User: The target is a Rieske domain-containing protein: MGEMVKVAQKKDVAQSKGVAVEAGGRKVALFNVGGKYYAIDDECTHAGGSLSEGELDGHTVTCPWHGAEFDVQTGQVVGAPADVDVKGYKVVVDGEDIKIEV

The starting design is an 83-residue minibinder: DLLLLYRKLSKREKRELRREARRLKREKRRTYDRMKRLMGKPPGESMTPEDWEKFEAKYPDIYAYMMRLVHRQQFVKRVLRNQ

Folding the sequences together gives this model.
Amino acid sequence: MGEMVKVAQKKDVAQSKGVAVEAGGRKVALFNVGGKYYAIDDECTHAGGSLSEGELDGHTVTCPWHGAEFDVQTGQVVGAPADVDVKGYKVVVDGEDIKIEV
Amino acid sequence: DLLLLYRKLSKREKRELRREARRLKREKRRTYDRMKRLMGKPPGESMTPEDWEKFEAKYPDIYAYMMRLVHRQQFVKRVLRNQ
């Protein structure tokens, strides 16, 4: 089921910012960190907050609801109060297009 | 102090904020572990969204303290990022 889906253009994702996109029926948070793009599930695993709306500090995003922290490169939990990782997605940049493998 | 978002900090001020950020991370972890114990969650289990709703209703003061830690940590990290 590994399908590449165009989800955004580079201009749509500002440096040190995240946007919510849809890929394969899933809501995905897409981040720009230093000109590299990373994608994880948008829904925070502990309470359902939107990670694309969280504050990004380096590769760490903080969920806006209860402050759980995730590494955007991998989806791994790095700070309480989450205990469960979110899914990470492979990102490919093709010209100006950003694609995610779902 | 909201003014911290807009001015350049001294090396000492940045060091103090980094120290505070580490303290907040530890205290946030300790508070979350306490919250799990009060809800009867064993150390390896997470609070669910339902658990969080029940916790806020049952222990509003501890919930408010946790949110204060979260908001202060976010603010400190934002200030440091702006440097």

Where does it sit?

Model: Binder helix 4 lies across target strands bearing Glu55, Asp57, Thr62 and Glu69 and reaches the loop at His66. Helix 2 meets the target loop from Val78 to Asp83, with helix 3 and a binder loop adding further contacts. All structures and outcomes here are computed, not measured.

User: What does p.Lys28Phe do in helix 2?

Model: It scores below the starting design. Binder Lys28 forms a salt bridge with target Glu69 and hydrogen bonds to the backbone of Gly67 and Ala80. Phenylalanine can do neither, which probably explains the loss, though the variant has no reliable pose to inspect.

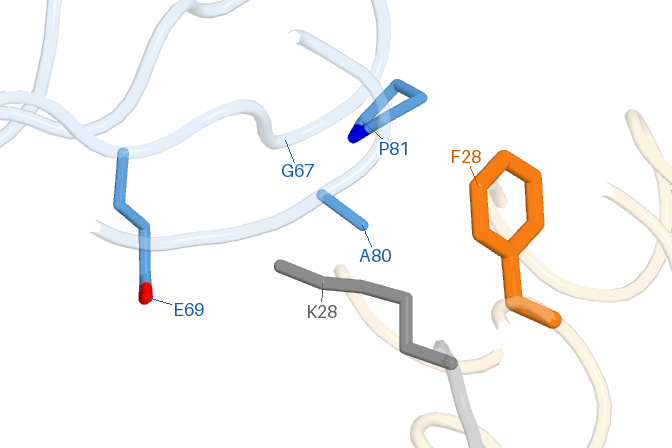
The p.Lys28Phe substitution, with the old side chain gray, the new one orange, and target Gly67, Glu69, Ala80 and Pro81 blue. Here and below, any dashes link polar atoms that lie close in one sampled model; the text follows the consensus of the predictions, so the two can differ.

User: And p.Lys77Arg, in helix 4?

Model: That is a large predicted gain. Binder Lys77 rests against target Asp57 and pairs with Glu69. Arginine keeps both contacts and adds a salt bridge to Asp57 and a hydrogen bond to Thr62, plausibly because its broad guanidinium group can serve several partners at once. Binder Arg81 also gains a bridge to target Asp57. This variant becomes the parent, the design on which further substitutions are made.

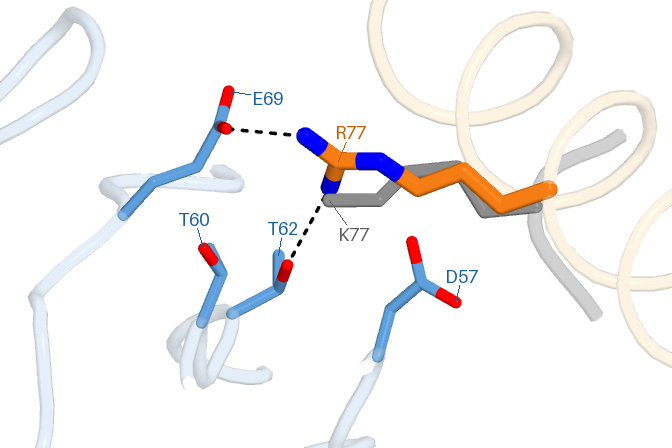
The p.Lys77Arg substitution beside target Asp57, Thr60, Thr62 and Glu69.

User: How does p.Gly44Tyr fare?

Model: The calculation disfavors it. Gly44, in a binder loop, only grazes target Asp83, and tyrosine finds no lasting partner. The contacts do not explain the loss, although the loop may need glycine's backbone freedom.

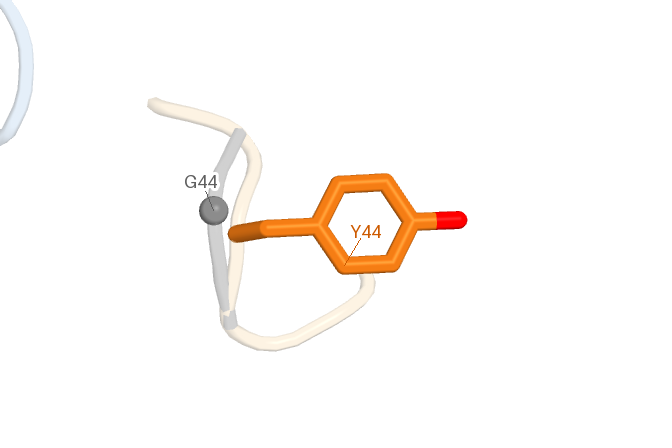
The p.Gly44Tyr substitution, with no target residue near enough to draw.

User: What about p.Arg77Met?

Model: It scores far below the parent. Methionine is long but uncharged, so it cannot reproduce the arginine's bridges to target Asp57 and Glu69 or donate a hydrogen bond to Thr62. That explanation is an inference, since the variant cannot be placed with confidence.

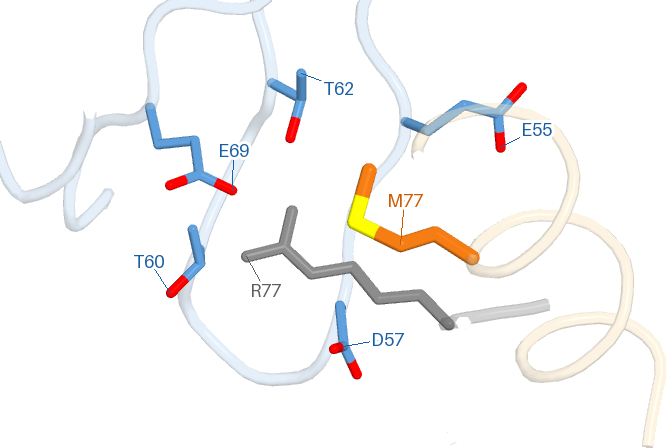
The p.Arg77Met substitution with target Glu55, Asp57, Thr60, Thr62 and Glu69.

User: What happens with p.Lys28Tyr?

Model: It is predicted to bind much more weakly, and its pose is uncertain. Tyrosine offers a hydroxyl that phenylalanine lacks, but both rings are bulky and neutral. Neither seems able to replace a flexible lysine linking target Glu69 to nearby backbone oxygens.

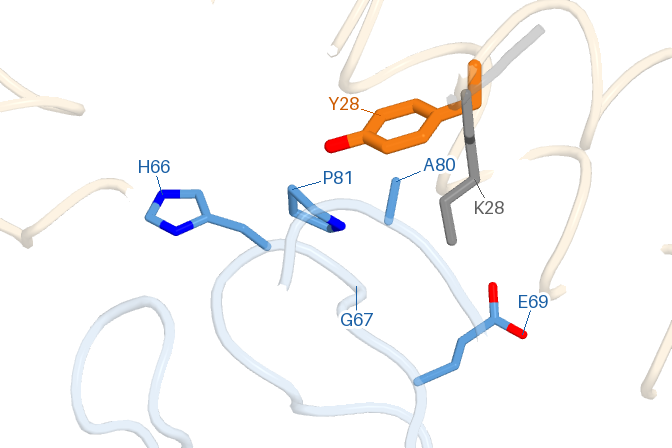
The p.Lys28Tyr variant laid onto the parent's pose, with target His66, Gly67, Glu69, Ala80 and Pro81.

User: And p.Gln73His, in helix 4?

Model: It scores about level with the parent, so glutamine stays. Either side chain hydrogen bonds to target Glu69. Other contacts trade off, perhaps evenly: binder Ser46 gains a bond to the backbone of target Val84, for example, while binder Lys28 loses its bond to target Gly67.

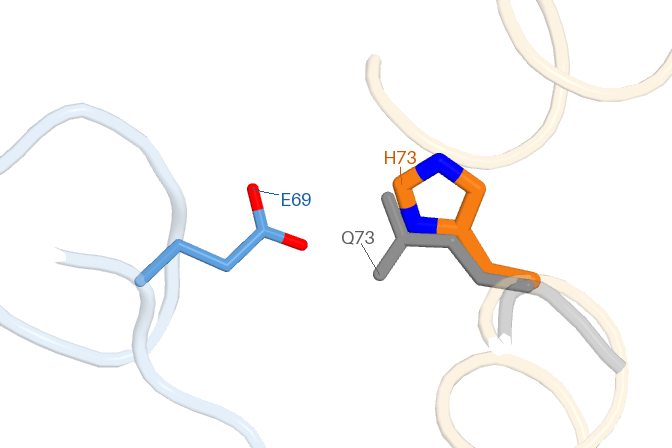
The p.Gln73His substitution next to target Glu69.

User: What does p.Val70Ala do?

Model: It brings a predicted loss. Val70, on binder helix 4, fits against target His66 and Gly67, which the smaller alanine hardly reaches. Binder Tyr63 gains a hydrogen bond to target His66, but binder Gln73 loses its bond to target Glu69, and binder Arg78 its packing against target Glu55. Valine's bulk may help seat the helix.

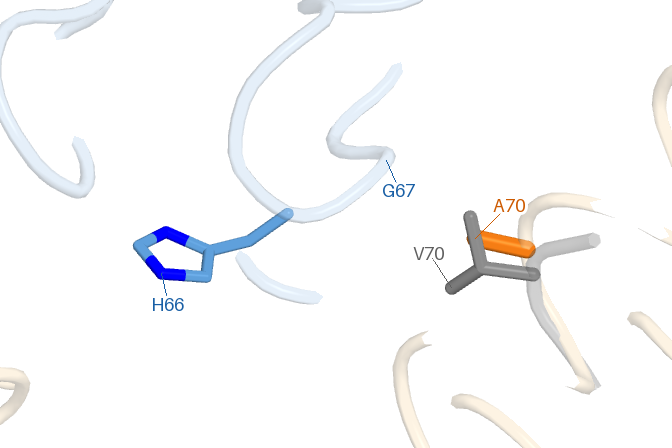
The p.Val70Ala substitution beside target His66 and Gly67.

User: One helical turn along, what about p.Gln74Leu?

Model: This variant is predicted to bind more tightly and becomes the parent, retaining Arg77. Binder Gln74 hydrogen bonds to target Glu55 and lies against Thr62, whereas leucine packs against both. Even polar residues have carbon surfaces, and covering them may be worth more than an exposed hydrogen bond. The gain comes despite binder Val70 losing contact with target His66 and binder Arg77 losing its bridge to target Asp57.

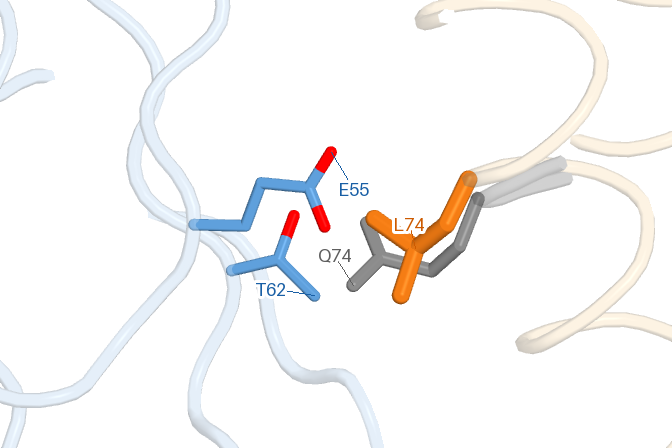
The p.Gln74Leu substitution with target Glu55 and Thr62.

User: How does p.Arg29Asp compare?

Model: The calculation strongly disfavors it. In the parent, Arg29 on helix 2 leans on target Ala80 and pairs with Asp83. Aspartate is shorter and reverses the charge, probably turning attraction into repulsion, though no dependable pose confirms this.

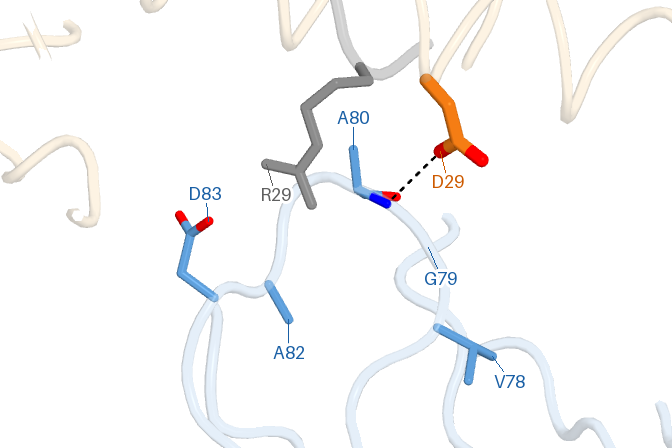
The p.Arg29Asp substitution near target Val78, Gly79, Ala80, Ala82 and Asp83.

User: And p.Lys36His, on the same helix?

Model: The predicted loss is large. Binder Lys36 forms a salt bridge with target Asp83, while histidine holds no consistent contact, presumably being too short and mostly neutral. Binder Ser46 also loses its hydrogen bond to that aspartate's backbone.

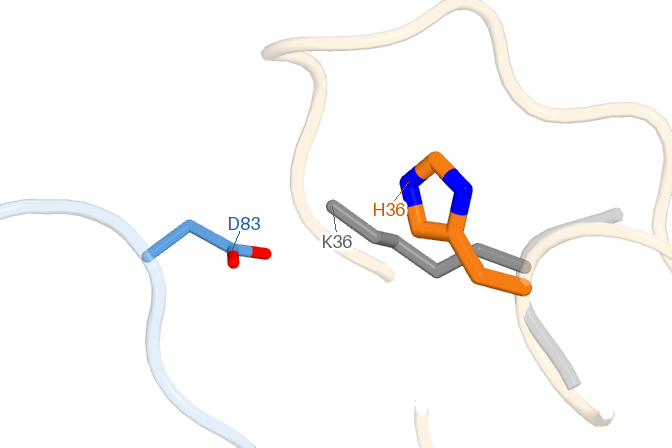
The p.Lys36His substitution with target Asp83.

User: What comes of p.Arg81Met?

Model: It falls far below the parent. Near the end of binder helix 4, Arg81 bridges target Glu55 and Asp57 and packs against the latter. The methionine variant has no trustworthy pose, but the result suggests that a long side chain needs positive charge to suit this acidic pair.

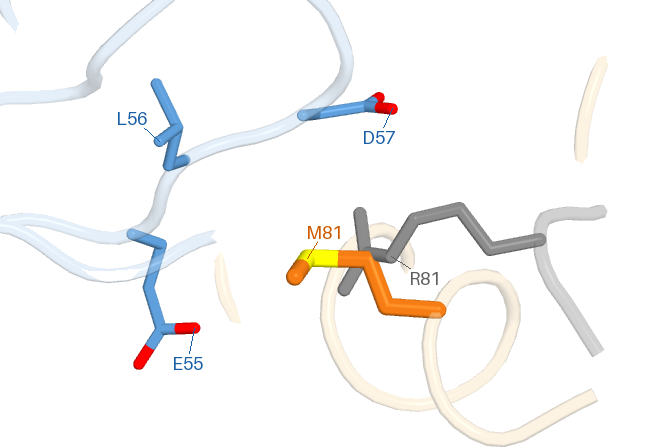
The p.Arg81Met substitution beside target Glu55, Leu56 and Asp57.

User: What about p.Arg78His?

Model: Binding is predicted to be much weaker. Binder Arg78, also on helix 4, lies along target Glu55 and forms a salt bridge with it. Histidine likely lacks the reach and charge to do so, although where this variant sits is unresolved.

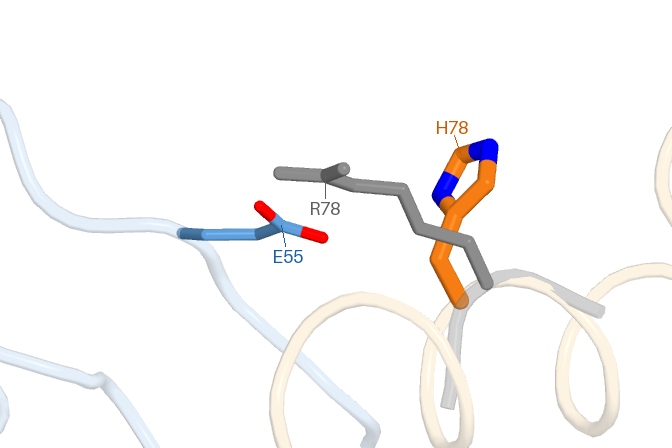
The p.Arg78His variant laid onto the parent's pose, with target Glu55.

User: Back in helix 2, what does p.Lys25Asn do?

Model: It gives a large predicted loss. Binder Lys25 hydrogen bonds to the backbone of target Val78, while asparagine merely brushes Glu69. The pose shifts, and binder Tyr32, Ser46 and Tyr63 lose contacts with target Ala80, Asp83 and His66, respectively. Asparagine can donate hydrogen bonds too, so lysine's length or charge seems to matter.

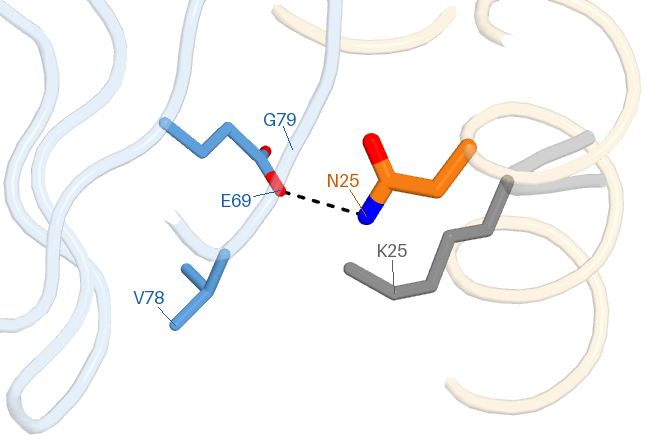
The p.Lys25Asn substitution with target Glu69, Val78 and Gly79.

User: How does p.Arg77Tyr fare?

Model: It is heavily disfavored by the calculation. Tyrosine packs against target Asp57 and Thr62, but the hydrogen bond to Thr62 goes, and the salt bridge to Glu69 becomes a hydrogen bond. Elsewhere, binder Lys25 gains a bridge to target Glu69, while binder Tyr32 and Ser46 lose bonds to target Asp83. Taken with lysine and methionine, this suggests that the position needs both arginine's charge and its spread of hydrogen bond donors.

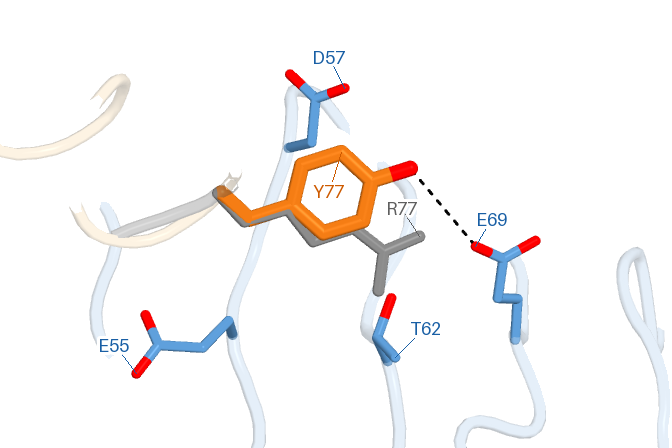
The p.Arg77Tyr substitution, with the parent laid onto the new pose, beside target Glu55, Asp57, Thr62 and Glu69.

User: And p.Ser46Asp, in the binder loop?

Model: It scores above the parent and is carried forward with Leu74 and Arg77. Serine hydrogen bonds to the backbone of target Asp83. Aspartate bonds to the backbone of both Asp83 and Val84 and packs against them and Ala82. A carboxylate suits backbone NH groups, which may outweigh having binder Asp46 and Asp33 near the like charge of target Asp83. Binder Arg29 and Tyr32 also gain contacts with target Ala82, although Tyr32 gives up its hydrogen bonds to the target and binder Met66 leaves target Pro81.

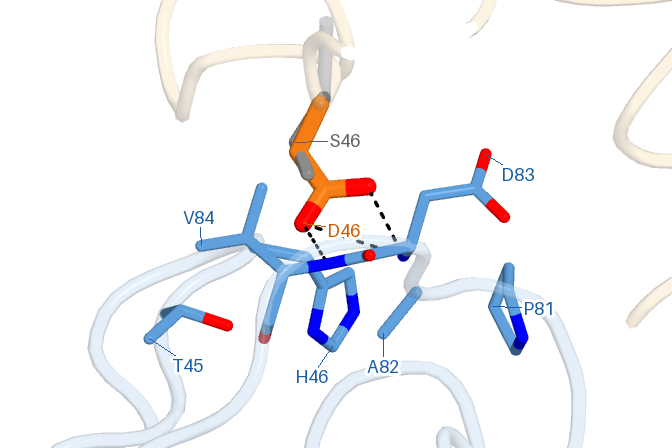
The p.Ser46Asp substitution among target Thr45, His46, Pro81, Ala82, Asp83 and Val84.

User: What does p.Tyr63Gln do?

Model: The prediction is essentially unchanged, and the parent keeps tyrosine. Tyr63 on binder helix 4 rests against target His66, which glutamine only skims, so that contact appears to contribute little.

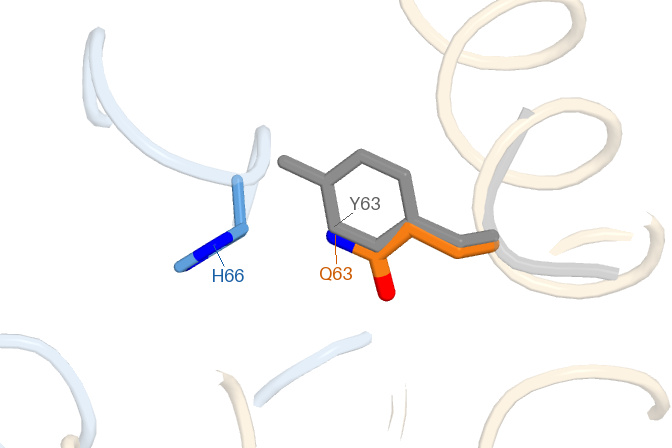
The p.Tyr63Gln substitution next to target His66.

User: Which design ranks highest overall?

Model: The variant p.Ser46Asp + p.Gln74Leu + p.Lys77Arg scores far above the start and has a confidently predicted interface. Its sequence is: DLLLLYRKLSKREKRELRREARRLKREKRRTYDRMKRLMGKPPGEDMTPEDWEKFEAKYPDIYAYMMRLVHRQLFVRRVLRNQ

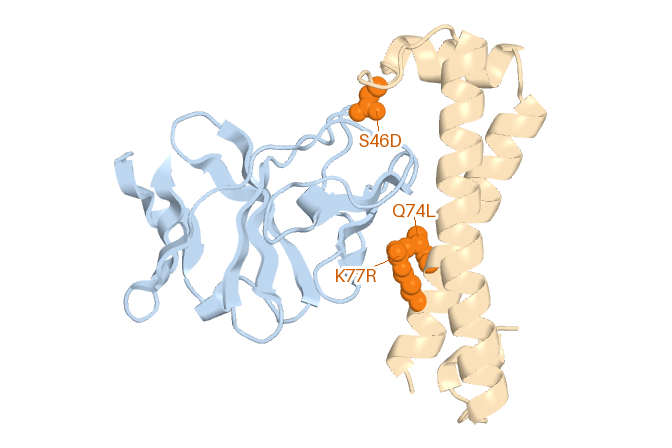
The whole final complex, with the target pale blue, the binder pale orange, and binder Asp46, Leu74 and Arg77 as orange spheres.

User: What does this target want from a binder?

Model: The predictions favor long, positive side chains facing its acidic residues and exposed backbone. On binder helix 4, Arg77, Arg78 and Arg81 together engage target Glu55, Asp57 and Glu69, with arginine much preferred even to lysine at 77. On binder helix 2, Lys25 and Lys28 reach the target backbone, Lys28 also pairs with target Glu69, and binder Arg29 and Lys36 pair with target Asp83.

Around these charges, the calculation favors nonpolar packing from binder Val70 and Leu74, and an aspartate at 46 to bond with the target's loop backbone. Binder Tyr32 and Trp52 cover target Pro81, though no variant tests them. Histidine at binder position 73 and glutamine at 63 are tolerated. The predictions argue against shrinking binder Val70, putting tyrosine in place of Gly44 and, above all, exchanging the interface lysines and arginines for neutral or acidic residues.